A tryptophan on a loop of the target, a polymerase nucleotidyl transferase domain-containing protein from the Patescibacteria group, is cradled by both the framework and the binding loops of the starting nanobody. All structures here are models, and every gain, loss or lack of change is a computed estimate, not a measurement.

Target: MTSAVSDYIQQFVFNLRASRIPFSQVILFGSHAKGKTHAWSDLDLCVVSDVFGEDFQKETILLTKLLPKGDMPVDIIPYSINSFSDKYDPLAKEIRETGVLVS

Starting nanobody: EVQLVESGGGLVQAGGSLRLSCAASGRTSDINVMGWFRQAPGKERTFVARIEWALGRTYYADSVKGRFTISRDNAKNTVYLQMNSLKPEDTAIYYCAAKEYSRTPRFQEYWGQGTQVTVSS

Backbone model:
């Protein structure tokens, strides 16, 4: 992880704390998984919080508004604590197994 | 389901301009992001530009920054790519793509049929 990526993520975490949205984890996971020929994003972030789970679209928009300005396309995915622990959710499993906890 | 239809491709001399359009139909309320990719002969499809549907934030590949502009008209469910200062290396099939709000993005992507852009020197 480059210092520019680390700085970007730390600014996002700062924005998240300033927004007073409670969260238990912020996890970097990878668009580096498997060879990609049409990547949409340079980074993928997951935010785990008990306040998520009601409306995935609204929660995604809320988190996206907190991303730092810049030229880097970032995708961000909300999970509730319960849905993140679901052993039958393939994406949650991938994030738990291969992701990097960044806050 | 979302269907995407591109238009506006064609033949243009280097230095010229074209405007591509991509109309989305079907279940468009779930669209998170739309964008353009291109595929030159014998090469892999590569990212060109994307626009976030709700927030309107835009991103560009380095090779097109300053020359291409992506925009949207949410009332028409349409995305545009204004291509200025075209170069022969911009010659490609241009594909419109959309991604829904999804935890499995590869399975929730939609692609148009593509429109040919040919830039002659």
């Amino acid at each position: 992880m480059t210092s520019a990526v680390s700085d970007y993520i730390q600014q996002f975490v700062f924005n998240l704390r300033a927004s007073r949205i409670p969260f238990s984890q912020v996890i970097l996971f990878g668009s580096h998984a498997k060879g990609k020929t049409h990547a949409w994003s340079d980074l993928d972030l997951c935010v785990v919080s008990d306040v998520f789970g009601e409306d995935f679209q609204k929660e995604t928009i809320l988190l996206t508004k907190l991303l730092p300005k810049g030229d880097m396309p970032v995708d961000i995915i909300p999970y509730s604590i319960n849905s993140f622990s679901d052993k039958y959710d393939p994406l949650a499993k991938e994030i738990r197994e291969t992701g990097v906890l960044v806050s | 389901e979302v269907q995407l239809v591109e238009s506006g491709g064609g033949l243009v001399q280097a230095g010229g301009s074209l405007r591509l359009s991509c109309a989305a139909s079907g279940r468009t309320s779930d669209i998170n992001v739309m964008g353009w990719f291109r595929q030159a002969p014998g090469k892999e499809r590569t990212f060109v530009a994307r626009i976030e549907w709700a927030l309107g934030r835009t991103y560009y590949a380095d090779s097109v920054k300053g020359r291409f502009t992506i925009s949207r008209d949410n009332a028409k469910n349409t995305v545009y790519l204004q291509m200025n200062s075209l170069k022969p290396e911009d010659t490609a099939i241009y594909y419109c793509a959309a991604k829904e709000y999804s935890r499995t993005p590869r399975f929730q992507e939609y692609w148009g049929q593509g429109t040919q852009v040919t830039v002659s020197s």

Numbering runs sequentially along each chain, not by an antibody scheme. The tryptophan is target W40, and the binder also reaches a strand carrying D75, a loop spanning D71 to P73, and a helix running from F56 to K65. Each trial edits the parent sequence, meaning the best design so far.

Trial 1 is L55W+K99H. Binder L55, in CDR2, rests against target T64 and K65, while K99, in CDR3, lies against W40 and forms a salt bridge with D75. The pair is predicted to be very harmful, and no reliable pose emerges. The shorter, mostly neutral histidine may lose the bridge, or the tryptophan may crowd the helix.

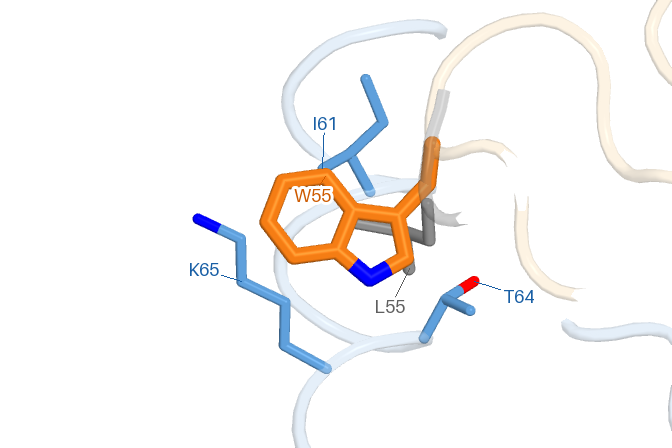
L55W beside target I61, T64 and K65, with the old side chain in gray, the new one in orange and target residues in blue. Only one of the repeated predictions is pictured each time, with dashes for its possible hydrogen bonds; the description keeps to bonds found in a majority of the models.

Trial 2, S102Y, enlarges a CDR3 serine that just grazes target F56. Predicted affinity decreases. The tyrosine finds no lasting partner, and although binder F107 gains contact with L91, binder R50 no longer packs against W40. The added bulk may shift the fit.

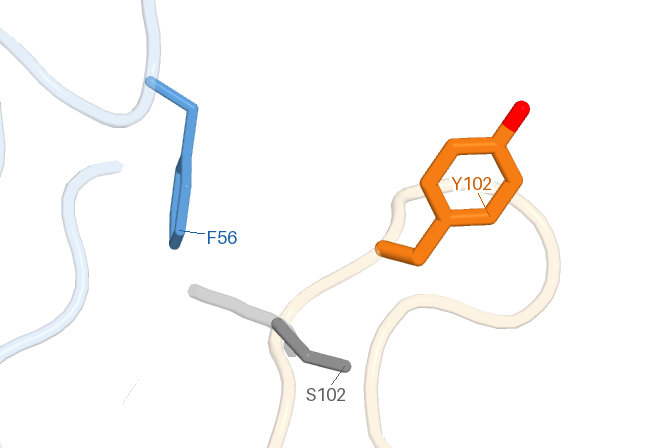
S102Y near target F56.

Trial 3, Y101D, replaces a CDR3 ring lying along target F56, Q57, T60 and I61. The variant is predicted to bind far worse and cannot be placed with confidence. A short, charged side chain is probably a poor cover for this largely nonpolar helix face.

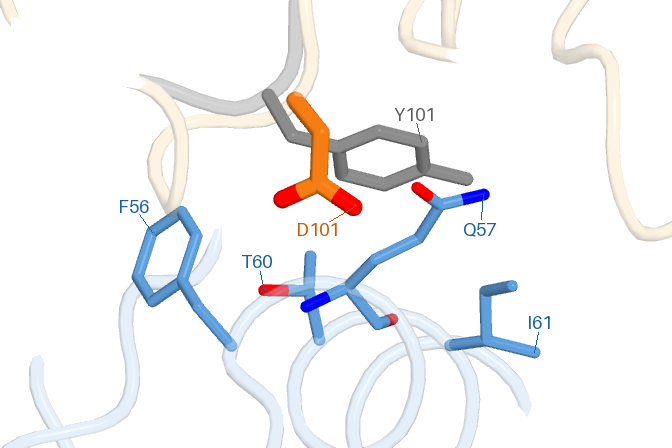
Y101D, overlaid on the parent's pose, with target F56, Q57, T60 and I61.

In trial 4, G35W changes a CDR1 glycine at the edge of contact with target W40. It ranks far lower, with no dependable pose. A large ring here plausibly fills the space that the target's tryptophan needs.

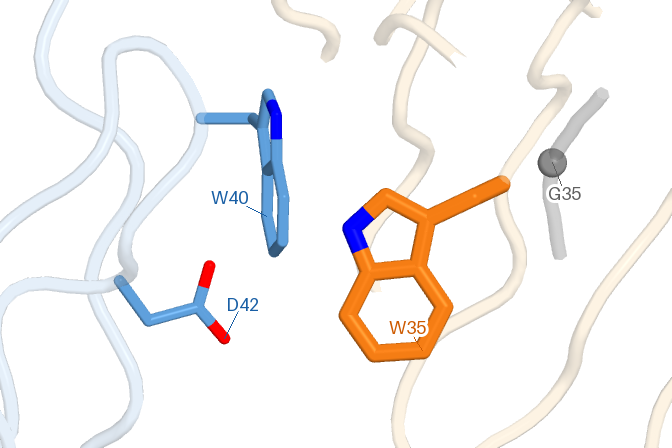
G35W with target W40 and D42.

Trial 5 is R57V, at a CDR2 arginine that hydrogen-bonds to the backbone of target T64. The edit is predicted to weaken binding. Valine makes no consistent contact and has no side-chain donor, a loss that a new contact between binder F107 and target L91 apparently cannot offset.

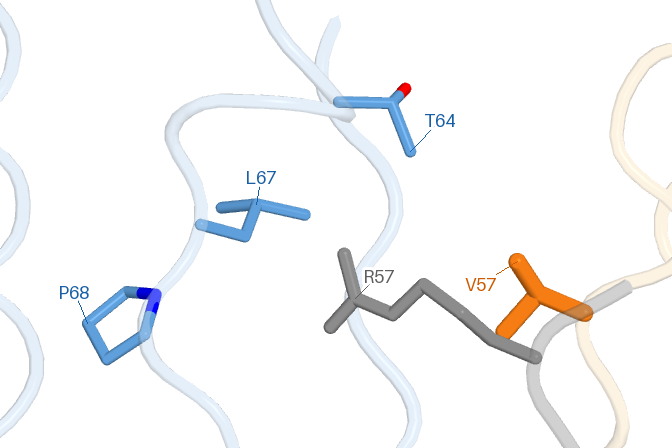
R57V with target T64, L67 and P68.

Trial 6, G35D, returns to the glycine bordering target W40. Predicted affinity decreases sharply, and the pose is again uncertain. Since both a large ring and a small acid fare badly, the position probably has little room for a side chain.

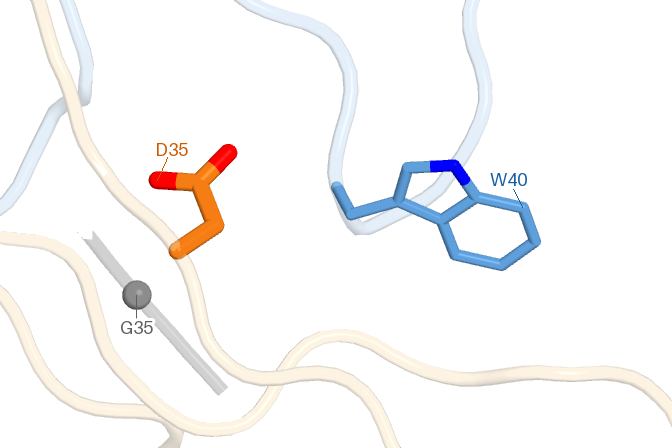
G35D next to target W40.

Trial 7, Y101W, puts a larger ring where tyrosine meets target F56, Q57, T60 and I61. It is predicted to be harmless, ranking about level, and the parent sequence stays. Tryptophan keeps Q57, T60 and I61 but loses F56. Set beside Y101D, this suggests that the helix accepts an aromatic surface without rewarding extra size.

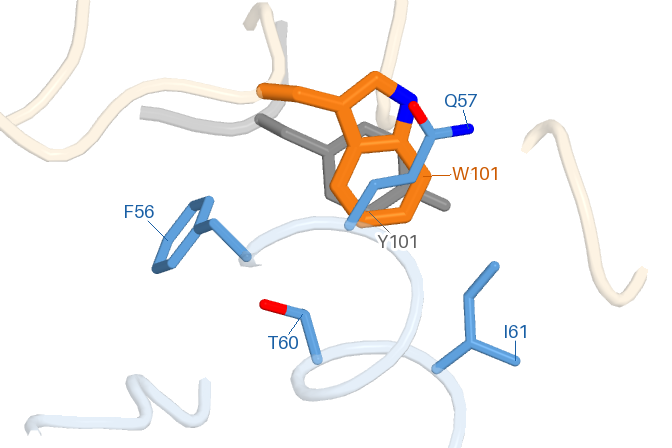
Y101W against target F56, Q57, T60 and I61.

Trial 8 combines two CDR3 edits, P105D+E109D. P105 has no stable contact, and E109 accepts a hydrogen bond from target W40. The variant ranks lower. D109 keeps that bond and adds packing on W40, while D105 only brushes P90 and L91. Losing proline's rigidity or bringing charge near nonpolar residues could be the cost, but neither edit is tested alone.

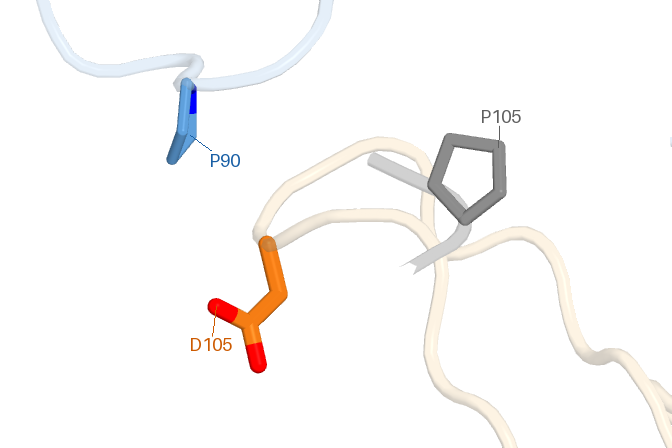
P105D near target P90, with the old binder overlaid on the new pose.

Trial 9 is N32Y+Y101F. N32, in CDR1, makes no regular contact, and Y101 covers target F56, Q57, T60 and I61. The pair is predicted to strengthen binding and becomes the parent sequence. Y32 hydrogen-bonds to D75, and F101 keeps the same helix contacts without a hydroxyl. Elsewhere, binder F47 forms a backbone hydrogen bond with target T37, and binder R106 a salt bridge with D89. The new polar links or the more hydrophobic ring may help, so the credit belongs to the pair.

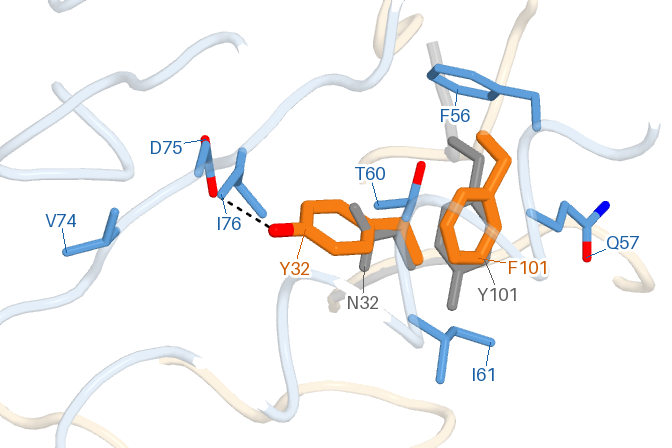
N32Y+Y101F with target F56, Q57, T60, I61, V74, D75 and I76.

In trial 10, D30L+K99R alters a CDR1 aspartate that skims target Q57 and the lysine that meets W40 and D75. The result is predicted to bind worse. Both new residues reproduce the old contacts, but the links to T37 and D89 disappear. Keeping the charge at 99 does not seem to guarantee the same overall fit.

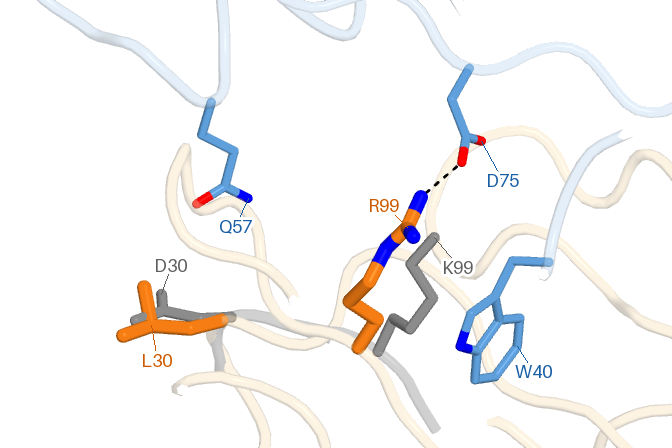
D30L+K99R with target W40, Q57 and D75.

Trial 11 is V33P+A54Y. V33, in CDR1, sits against target W40, and A54, in CDR2, now only lightly touches I61. Predicted affinity decreases greatly. P33 still meets W40, and Y54 packs against I61 and K65 and hydrogen-bonds to K65. However, the links to T37 and D89 are lost, as is the bond from Y32 to D75. Proline may distort CDR1, or the new ring may displace the binder.

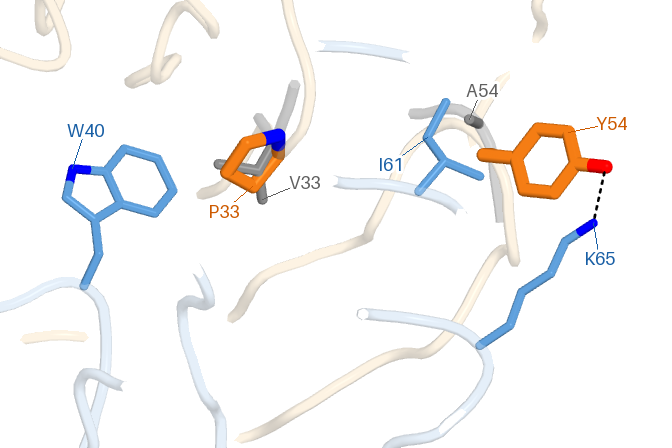
V33P+A54Y with target W40, I61 and K65.

Trial 12, Y32M+Y59M, replaces the tyrosine bonded to target D75 and a CDR2 tyrosine spread over D71, M72 and P73. It is predicted to be very harmful. M32 merely grazes T60 and I76, M59 loses D71, and binder R50 gives up its W40 backbone bond and its P73 contact. Flexible methionines may support the center of the site less well than rings do.

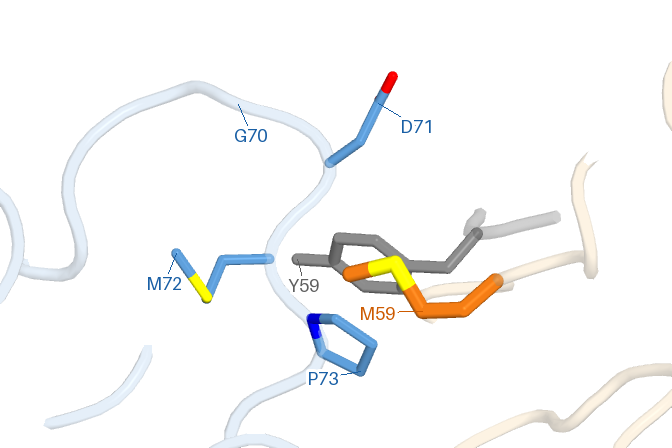
Y59M with target G70, D71, M72 and P73.

Trial 13 is Y59W+S102A, at the tyrosine on target D71 to P73 and the serine that brushes F56. The variant ranks lower. W59 keeps those contacts and adds a hydrogen bond to the M72 backbone, A102 still brushes F56, and the T37 bond is lost. The contacts offer no clear explanation.

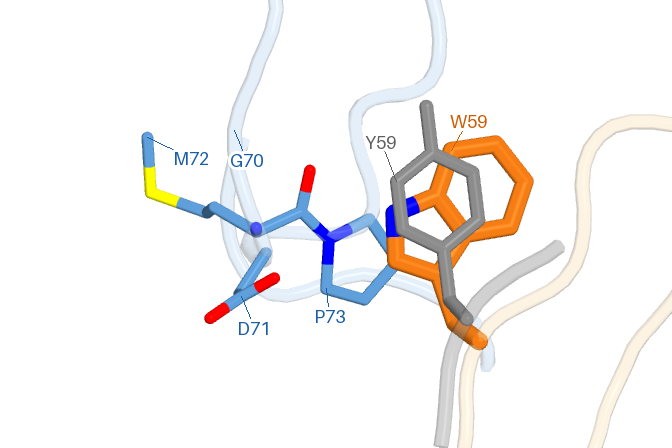
Y59W with target G70, D71, M72 and P73.

Trial 14, R57N+A97D, changes the arginine bonded to the target's T64 backbone and a CDR3 alanine nestled against W40. It is predicted to bind far worse, and no trustworthy pose is found. Burying an acid beside the tryptophan is likely costly, though asparagine may also be too short to reach T64.

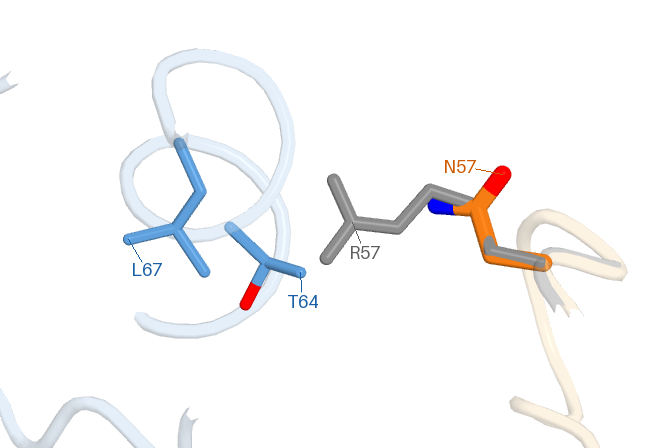
R57N, overlaid on the parent's pose, with target T64 and L67.

In trial 15, Y59M+F107M replaces the ring on target D71 to P73 and a CDR3 ring that now packs against F56 and I77. The pair is predicted to weaken binding. M59 holds the loop contacts, but M107 hardly reaches I77. Contacts with L67 and P78 appear elsewhere, while links to T37, T64 and D89 vanish. Looser packing at either edited position could be responsible.

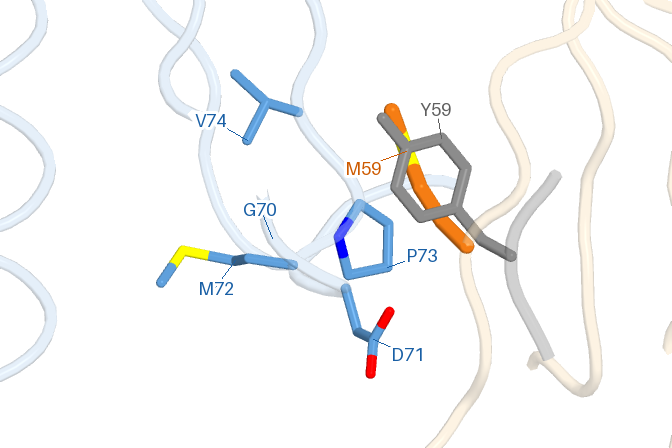
Y59M with target G70, D71, M72, P73 and V74.

Trial 16 is R50F. This CDR2 arginine packs against target W40 and P73, hydrogen-bonds to the W40 backbone and forms a salt bridge with D75. Predicted affinity decreases steeply. Phenylalanine retains only P73, and binder Y32 also loses D75. The position appears to need arginine's charge and hydrogen-bond donors as well as its flat surface.

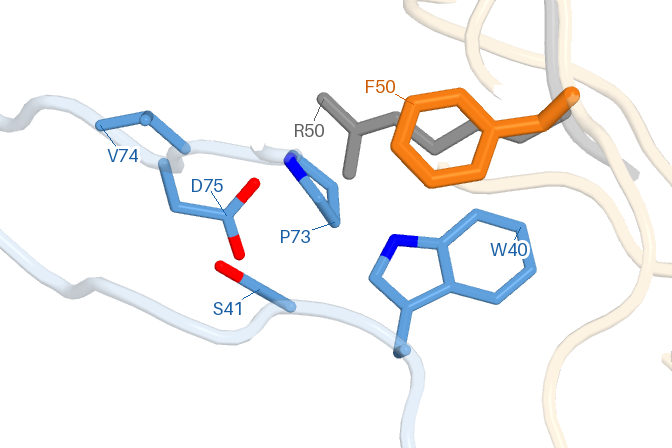
R50F with target W40, S41, P73, V74 and D75.

Trial 17, R103P+E109D, edits a CDR3 arginine with no persistent contact in this parent and the glutamate bonded to target W40. It is predicted to be harmful. P103 packs against F56 and D109 keeps its bond, but binder F107 leaves I77 and the T37 and D89 links go. Proline may reshape CDR3, though E109D, shared with trial 8, is also a suspect.

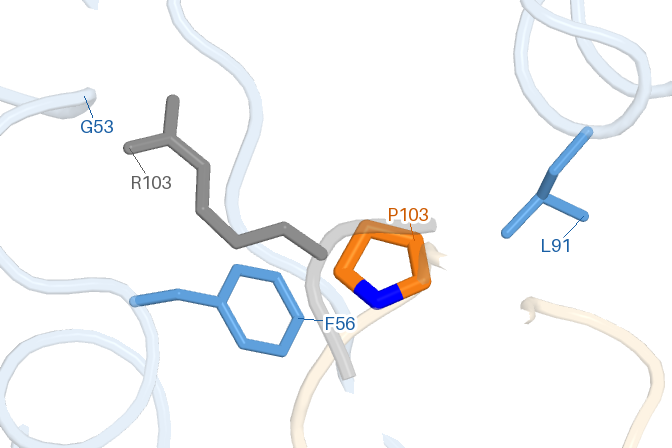
R103P with target G53, F56 and L91.

Trial 18, F107V, shrinks the ring that lies against target F56 and I77. The variant is predicted to bind better and becomes the parent sequence. V107 packs against I77 and L91. Binder F101 gains P78, T104 gains D89, and the I31 backbone hydrogen-bonds to Q57, while the Y32 bond to D75, the T37 bond and L55's contact with K65 are lost. A compact, branched side chain may let CDR3 settle more closely than phenylalanine or a long methionine allows.

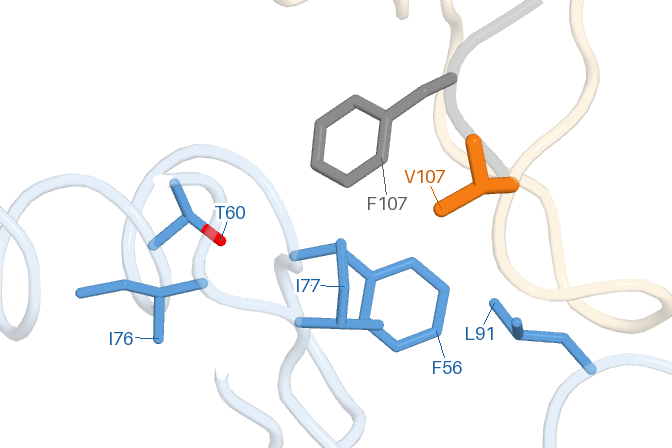
F107V with target F56, T60, I76, I77 and L91.

The best design overall carries N32Y+Y101F+F107V. It ranks far higher than the start, and its modelled interface is of moderate confidence.

Final nanobody: EVQLVESGGGLVQAGGSLRLSCAASGRTSDIYVMGWFRQAPGKERTFVARIEWALGRTYYADSVKGRFTISRDNAKNTVYLQMNSLKPEDTAIYYCAAKEFSRTPRVQEYWGQGTQVTVSS

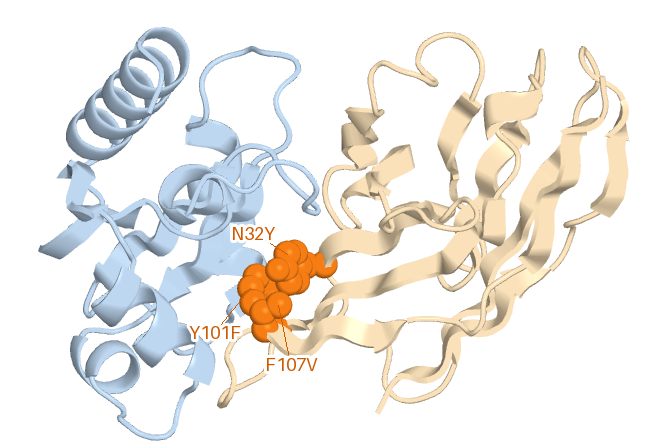
The final complex, with the target in pale blue, the binder in pale orange and the changed side chains as orange spheres.

The predictions favor a binder that encloses target W40 with V33, F37 and small residues at 35 and 97, while E109 accepts its hydrogen bond. Target D75 calls for positive partners, most clearly R50, supported by K99. The helix face from F56 to I61 suits an aromatic ring at 101, and I77 and L91 suit a compact hydrophobic residue at 107. Y59 is worth keeping over D71 to P73, although it is only ever changed alongside other edits. Y32 and R57 are less certain, because the best design retains both residues without their earlier hydrogen bonds.

The predictions disfavor bulk or acid at 35, acid at 101, a large ring at 102 and removal of the arginine at 50. They also warn against judging an edit by its new contacts alone, since several variants gain locally while the wider interface loosens.